Variants of a minibinder against a Porphyromonas thioesterase

The target was a thioesterase from Porphyromonas, with the sequence: MAPKSYLYISPTLIVRDYECDIQGVVNHANYLHYMEHARHQFLRIIGDSFSSKHGEGFDMFVTHAELDYHRSLRSDDTFVIGVTIDRKGPLLVVDEDVIRESDGVVVCSGRVHVAGVQDGRLTRGEYFDILMDYCDKHLKPLPFPCPSH

The starting minibinder had the sequence: MKKRYRVTYEGKTYEAYLVQILPLSNGTIYVSVFYTENGITFSFPVTFKDLTEEELSEVIKIEKL

Here is the predicted structure of the unmutated complex.
């Protein structure tokens, strides 16, 4: 069985004390923050298809989010976020796995739907088509390696 | 993590378990190197702009083990 592959794997992140609840584990809501951070990094890195940041009037909005919590993260744990993308009609679907680096375990699986808005009007996903085409032609997905044993 | 790459950059050698290379639309190449030192995981991103493949190999050497 092949391990899951990602278009983008975030740089290493470290859980900060204030992200944890009284039980010493990351509060479930903070996984959405981790996911958004990685999604924004990926989009920024890939370039100008998202000219709303550098051009006028294009915005993206999350319209739906699903999270499955499998394991906990604790203060000083290191993790990365693996990002994959797909389409659903006019939307971009972004999968974001939070991976604990010590053992390579996906601790949280996230999926968001992103809508594009140009000058206050929903798009049919034309900019997402450009993004998908670029990724399909130029990027090679990578698995996050399993630790030994 | 199992060491899978030897990366040489700016006179330092890293034993990396993952190397990610993303060609970008603006002529930039984004490279992220993930390595372990004393049982602690680290990573660094680095970007290179307007380099040929030959020029890139002169500034960062990536060898699969």
């Amino acid at each position: 069985m092949a391990p899951k592959s990602y278009l983008y794997i975030s740089p290493t992140l470290i859980v900060r004390d204030y992200e944890c609840d009284i039980q010493g584990v990351v509060n479930h809501a903070n996984y959405l923050h981790y996911m958004e951070h990685a999604r924004h990094q990926f989009l920024r890195i890939i370039g100008d298809s998202f000219s709303s940041k550098h051009g006028e009037g294009f915005d993206m909005f999350v319209t739906h989010a699903e999270l499955d919590y499998h394991r906990s993260l604790r203060s000083d744990d290191t993790f990365v976020i693996g990002v994959t993308i797909d389409r659903k009609g006019p939307l971009l679907v972004v999968d974001e796995d939070v991976i604990r680096e010590s053992d390579g375990v996906v601790v949280c699986s996230g999926r968001v739907h992103v809508a594009g808005v140009q000058d206050g009007r929903l798009t049919r996903g034309e900019y997402f088509d450009i993004l998908m085409d670029y990724c399909d032609k130029h990027l090679k997905p990578l698995p996050f390696p399993c630790p030994s044993h | 993590m199992k060491k899978r790459y030897r990366v040489t950059y700016e006179g330092k050698t890293y034993e990396a378990y993952l190397v990610q290379i993303l060609p970008l639309s603006n002529g930039t190449i984004y490279v992220s190197v993930f390595y372990t030192e004393n049982g602690i995981t680290f990573s660094f991103p680095v970007t290179f702009k307007d380099l040929t493949e030959e020029e890139l190999s002169e500034v960062i050497k990536i060898e699969k083990l």

All structures and effects described here were predicted, and none rests on a binding measurement.

(1) The starting design served as the first template, meaning the best design so far. Its loop mutation S25E was predicted to be neutral and was not retained. Glutamate kept the serine's packing and backbone hydrogen bond with target Y134 and also reached target F50, an added contact that brought no evident advantage.

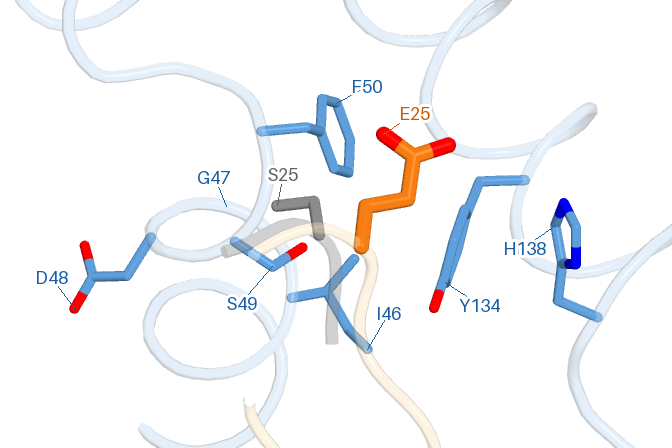
Binder mutation S25E near target S49, F50 and Y134, with the old side chain in gray, the new one in orange and target residues in blue. Throughout, dashed lines are the polar contacts of just the one model drawn; a bond that most other predictions lack is treated as absent in the text.

(2) Y30F, in strand 3 of the binder, was computed to be strongly unfavorable. The tyrosine had rested against target Y8 and I45, whereas the variant could not be placed reliably on the target. Since phenylalanine lacks only the hydroxyl, that group appeared to matter, although the template's contacts did not show why.

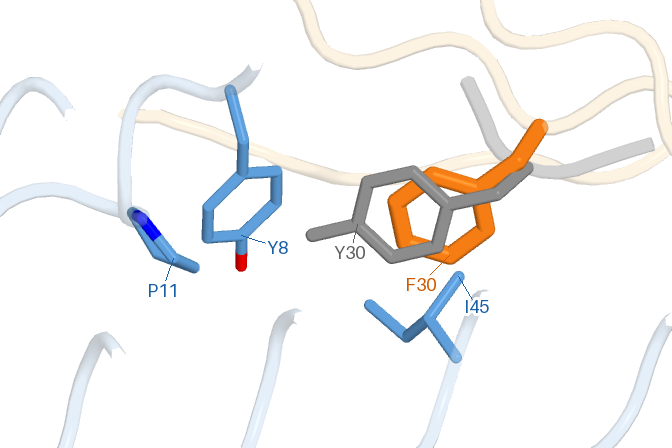
Binder mutation Y30F with target Y8, P11 and I45.

(3) L22A, in strand 2, was expected to hurt severely. Binder L22 had made a nonpolar contact with target L139, and no dependable binding mode emerged with alanine. A methyl group was probably too short to cover the target leucine.

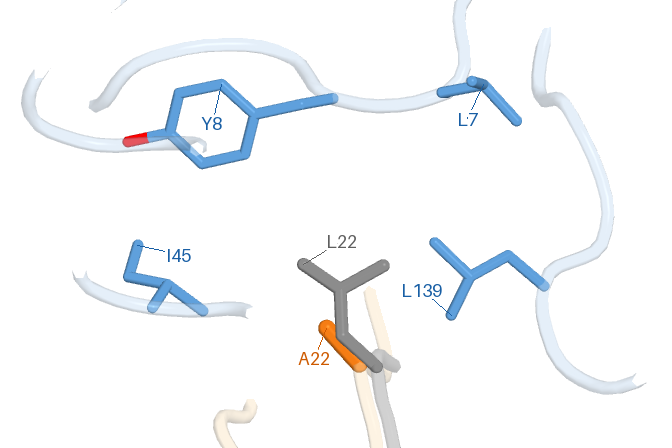
Binder mutation L22A, overlaid on the template's pose, with target L7, Y8, I45 and L139.

(4) With T41R in strand 4, the modelled interaction got weaker. Threonine had formed hydrogen bonds with target T78 and E101; arginine instead lay against target E101 and P147 and bonded to the backbone of P145. Binder M1 and R4 also lost their contacts with the target's C-terminal tail, suggesting that the long side chain disturbed neighboring packing.

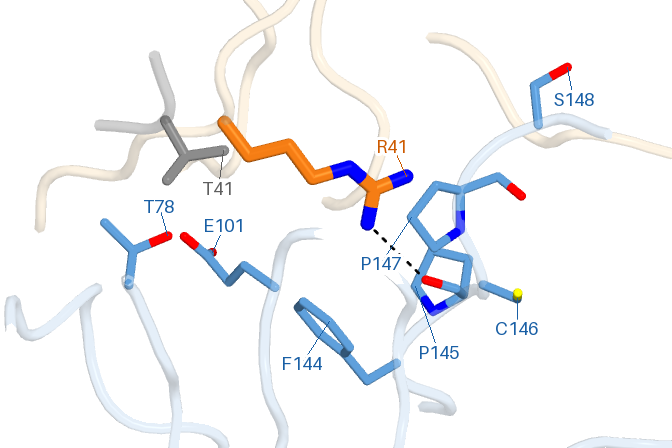
Binder mutation T41R with target T78, E101, P145 and P147.

(5) The strand 2 mutation Q20M was predicted to be deleterious. Methionine preserved the packing against target Y8, I9 and L142 but lacked the amide that had hydrogen-bonded to the I9 backbone. The backbone bond from binder P23 to target Y134 disappeared too. Filling this site apparently did not replace a polar partner for the target's main chain.

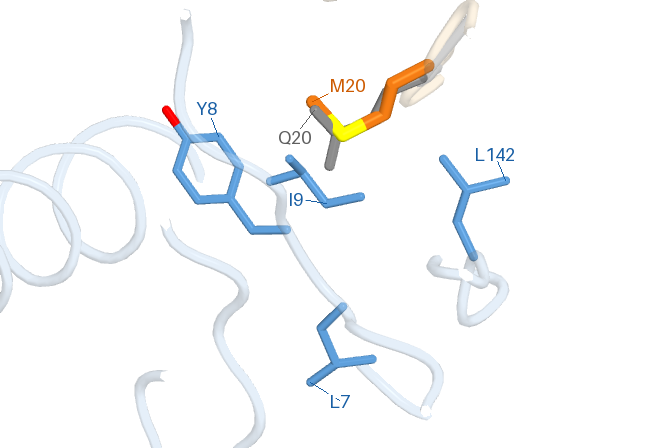
Binder mutation Q20M with target L7, Y8, I9 and L142.

(6) F34R, in strand 3, was computed to be highly unfavorable. The phenyl ring had covered target I9, S10, P11 and V80, and with arginine the binder's position became uncertain. A flexible, charged side chain was presumably a poor match for this largely nonpolar patch.

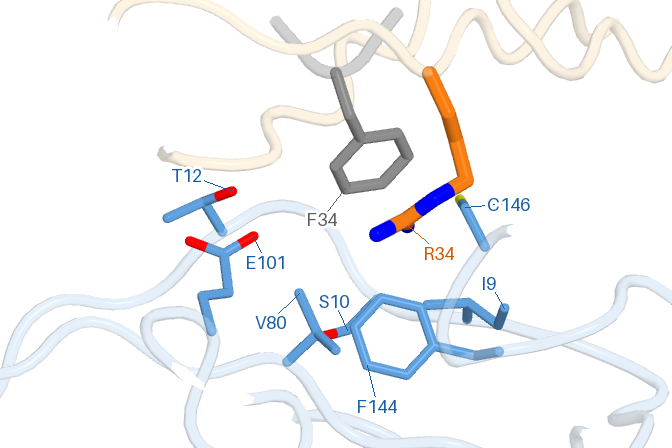
Binder mutation F34R with target I9, S10, V80 and F144.

(7) The modelled interaction became much weaker with L24F, in strand 2. Leucine had touched target I45 while its backbone bonded to target Y134. The variant gave no trustworthy complex to inspect, but the larger, flat ring may not have fitted the space, despite being hydrophobic as well.

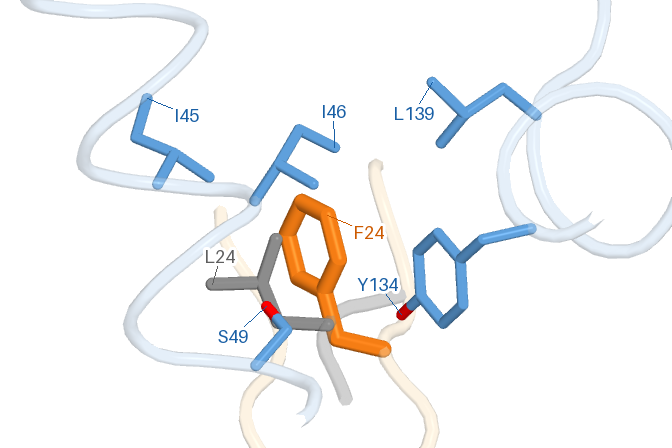
Binder mutation L24F with target I45, S49, Y134 and L139.

(8) Y30V, in strand 3, was predicted to be strongly deleterious. It removed the ring that had met target Y8 and I45, and left the complex poorly defined. Together with Y30F, this suggested that a merely nonpolar residue, large or small, could not stand in for tyrosine.

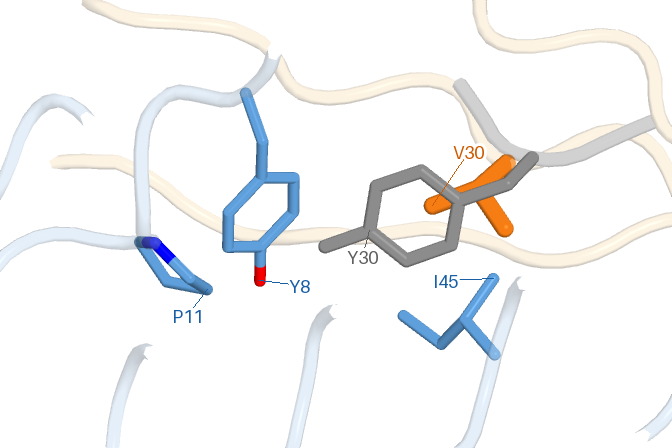
Binder mutation Y30V with target Y8, P11 and I45.

(9) F42Q, in strand 4, was predicted to be beneficial, and this design became the template. Both side chains only grazed target T12. Elsewhere, binder L24 gained a contact with target S49, and binder L18 lost one with target I9. A polar residue may suit this peripheral position, but the contacts did not explain the gain.

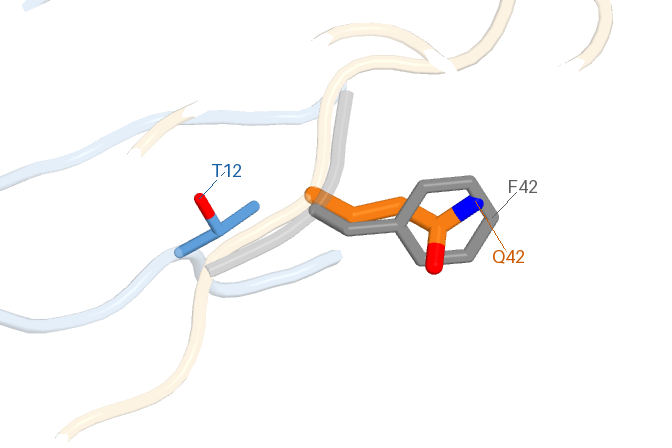
Binder mutation F42Q with target T12.

(10) On the template carrying F42Q, the strand 2 mutation L18F was expected to hurt. Leucine had sat against target L142, F144 and P145; phenylalanine exchanged L142 for target I9. Binder Y17 gained target P147, while binder M1 lost target F144. The extra bulk seemed to rearrange the packing along the tail without improving it.

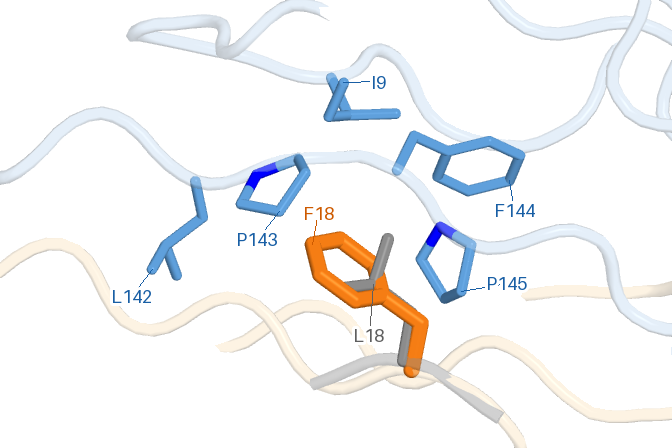
Binder mutation L18F with target I9, L142, F144 and P145.

(11) Q20W, in strand 2, made the modelled interaction far weaker, and no reliable placement was found. Glutamine had fitted among target Y8, I9 and L142 while bonding to the I9 backbone. The bulky indole probably could not reproduce that bond, consistent with Q20M, and may also have crowded the site.

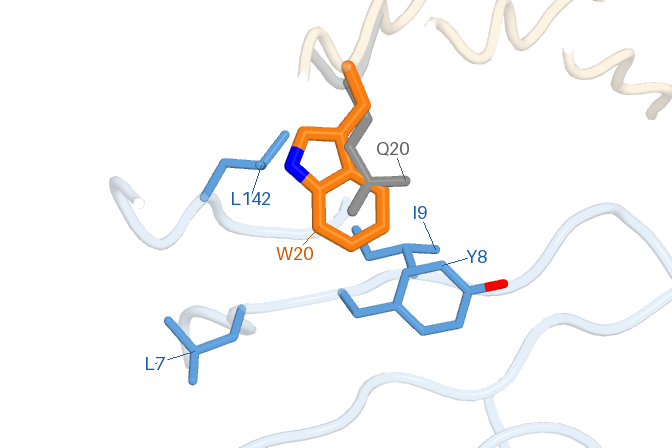
Binder mutation Q20W, overlaid on the template's pose, with target L7, Y8, I9 and L142.

(12) T41S, in strand 4, was computed to be favorable and joined F42Q in the template. Serine stayed against target E101 but made neither of the threonine's hydrogen bonds to target T78 and E101, so the contacts offered no reason for the improvement. Those bonds were evidently dispensable, which pointed to size or charge as the likelier problem with T41R.

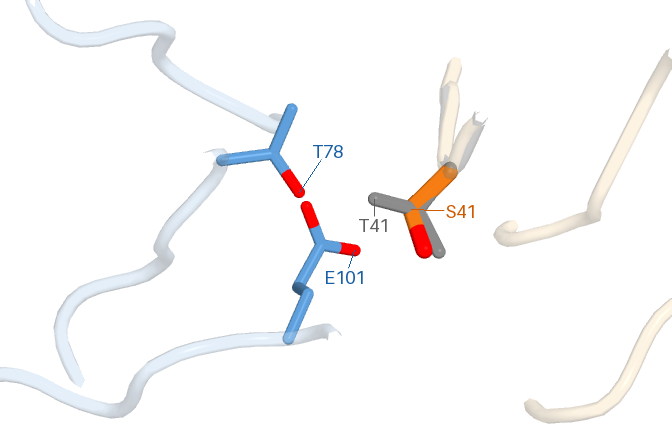
Binder mutation T41S with target T78 and E101.

(13) The loop mutation S25P was expected to help and was carried forward with F42Q and T41S. In the template, serine had hydrogen-bonded to the backbone of target S49 and, through its own backbone, to target Y134. Proline gave up both bonds but nestled against target S49, F50 and Y134, and binder P23 gained a contact with target L139. Its ring plausibly supplied nonpolar surface while stiffening the loop.

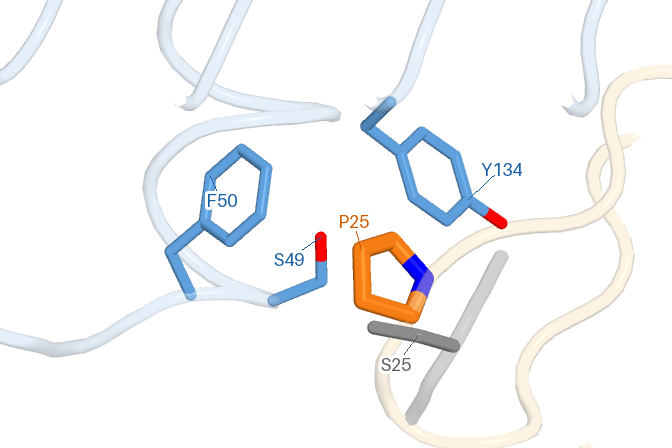
Binder mutation S25P with target S49, F50 and Y134.

(14) Y30K, in strand 3 of the updated template, was computed to be very unfavorable. As with the other replacements of binder Y30, no well-defined complex resulted. Lysine presumably could not reproduce the tyrosine's fit against target Y8 and I45, and it brought a charge to a mostly nonpolar site.

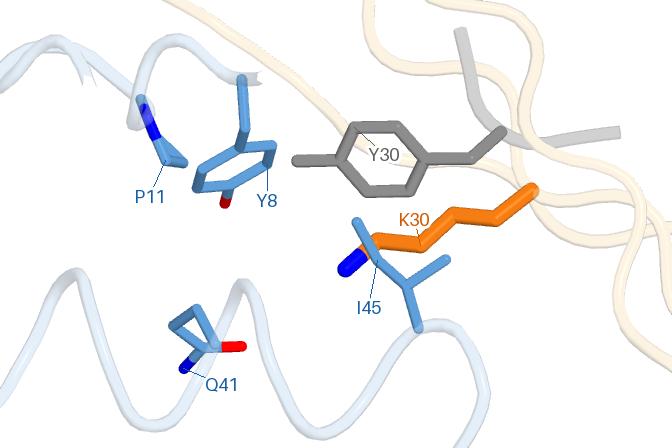
Binder mutation Y30K with target Y8, P11, Q41 and I45.

(15) P25E, in the loop, was predicted to be deleterious. Glutamate restored the backbone bond to target Y134 and touched target S49 and Y134, but the F50 contact was lost, as was that of binder P23 with target L139. Glutamate had reached target F50 without benefit in design 1, so proline's advantage probably lay in its shape and rigidity more than in that one contact.

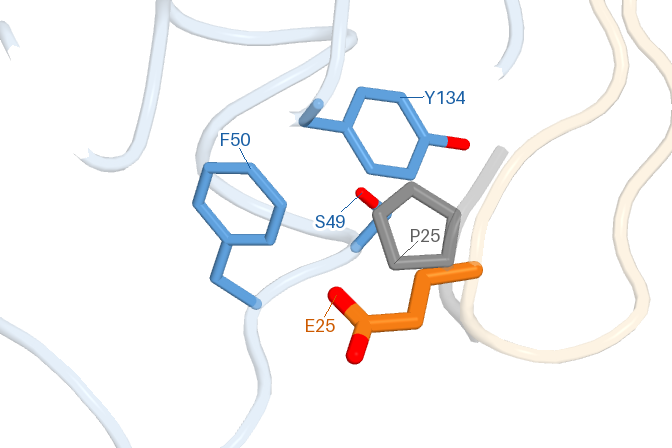
Binder mutation P25E with target S49, F50 and Y134.

(16) When L18F was repeated on the template carrying F42Q, T41S and S25P, the modelled interaction got weaker. This time the ring added target I9 while keeping L142, F144 and P145, and binder Y17 and F34 gained target P147 and F144, respectively. However, binder M1 lost target F144, P145 and P147. As in design 10, the larger residue appeared to gain contacts at the expense of the binder's N-terminus.

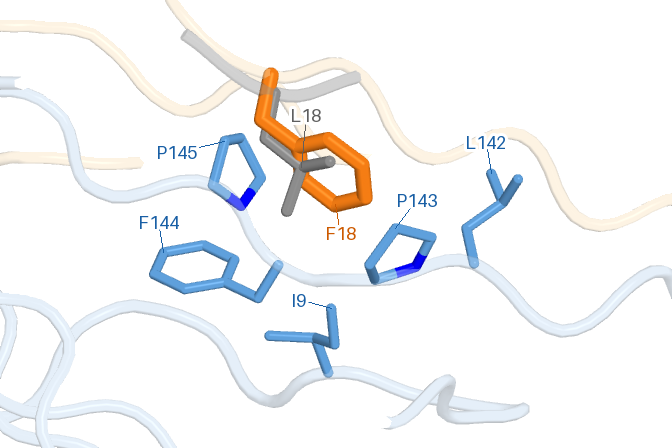
Binder mutation L18F with target I9, L142, F144 and P145.

Design 13, combining S25P, T41S and F42Q, ranked best overall. It was computed to be far more favorable than the start, and its interface was predicted with confidence. Its sequence was: MKKRYRVTYEGKTYEAYLVQILPLPNGTIYVSVFYTENGISQSFPVTFKDLTEEELSEVIKIEKL

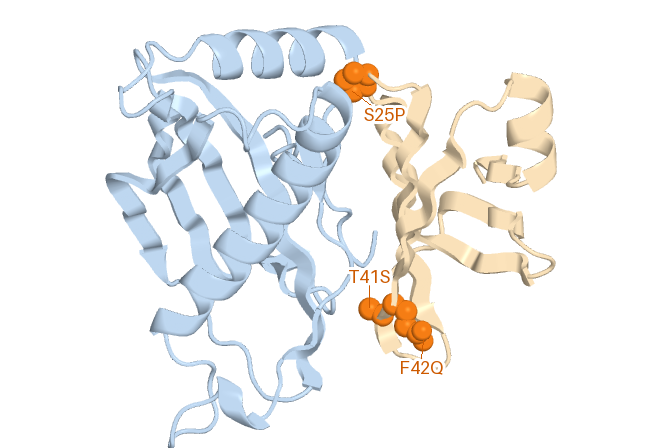
The whole final complex, with the target in pale blue, the binder in pale orange and the side chains that differ from the start as orange spheres.

Against this target, the predictions favored closely fitted nonpolar packing from the binder's strands, supported by hydrogen bonds to the target backbone. The preferred binder residues were tyrosine at 30 against target Y8 and I45, phenylalanine at 34 over target I9, S10, P11 and V80, and leucines at 22 and 24 against target L139 and I45, respectively. Leucine also suited position 18 against the target's tail. Position 20 called for glutamine, which in the final model bonded to the backbone of target L7 and I9. Binder Y17 and S43 bonded to target E101 and T12, respectively, but were never varied.

Around this core, the predictions favored a rigid proline at binder position 25 beside target S49, F50 and Y134, a small serine at 41 beside target E101, and a polar glutamine at the peripheral position 42. They disfavored larger aromatic residues at 18, 20 and 24, long positively charged side chains at 30, 34 and 41, truncation at 22, and removal of either the amide at 20 or the hydroxyl at 30.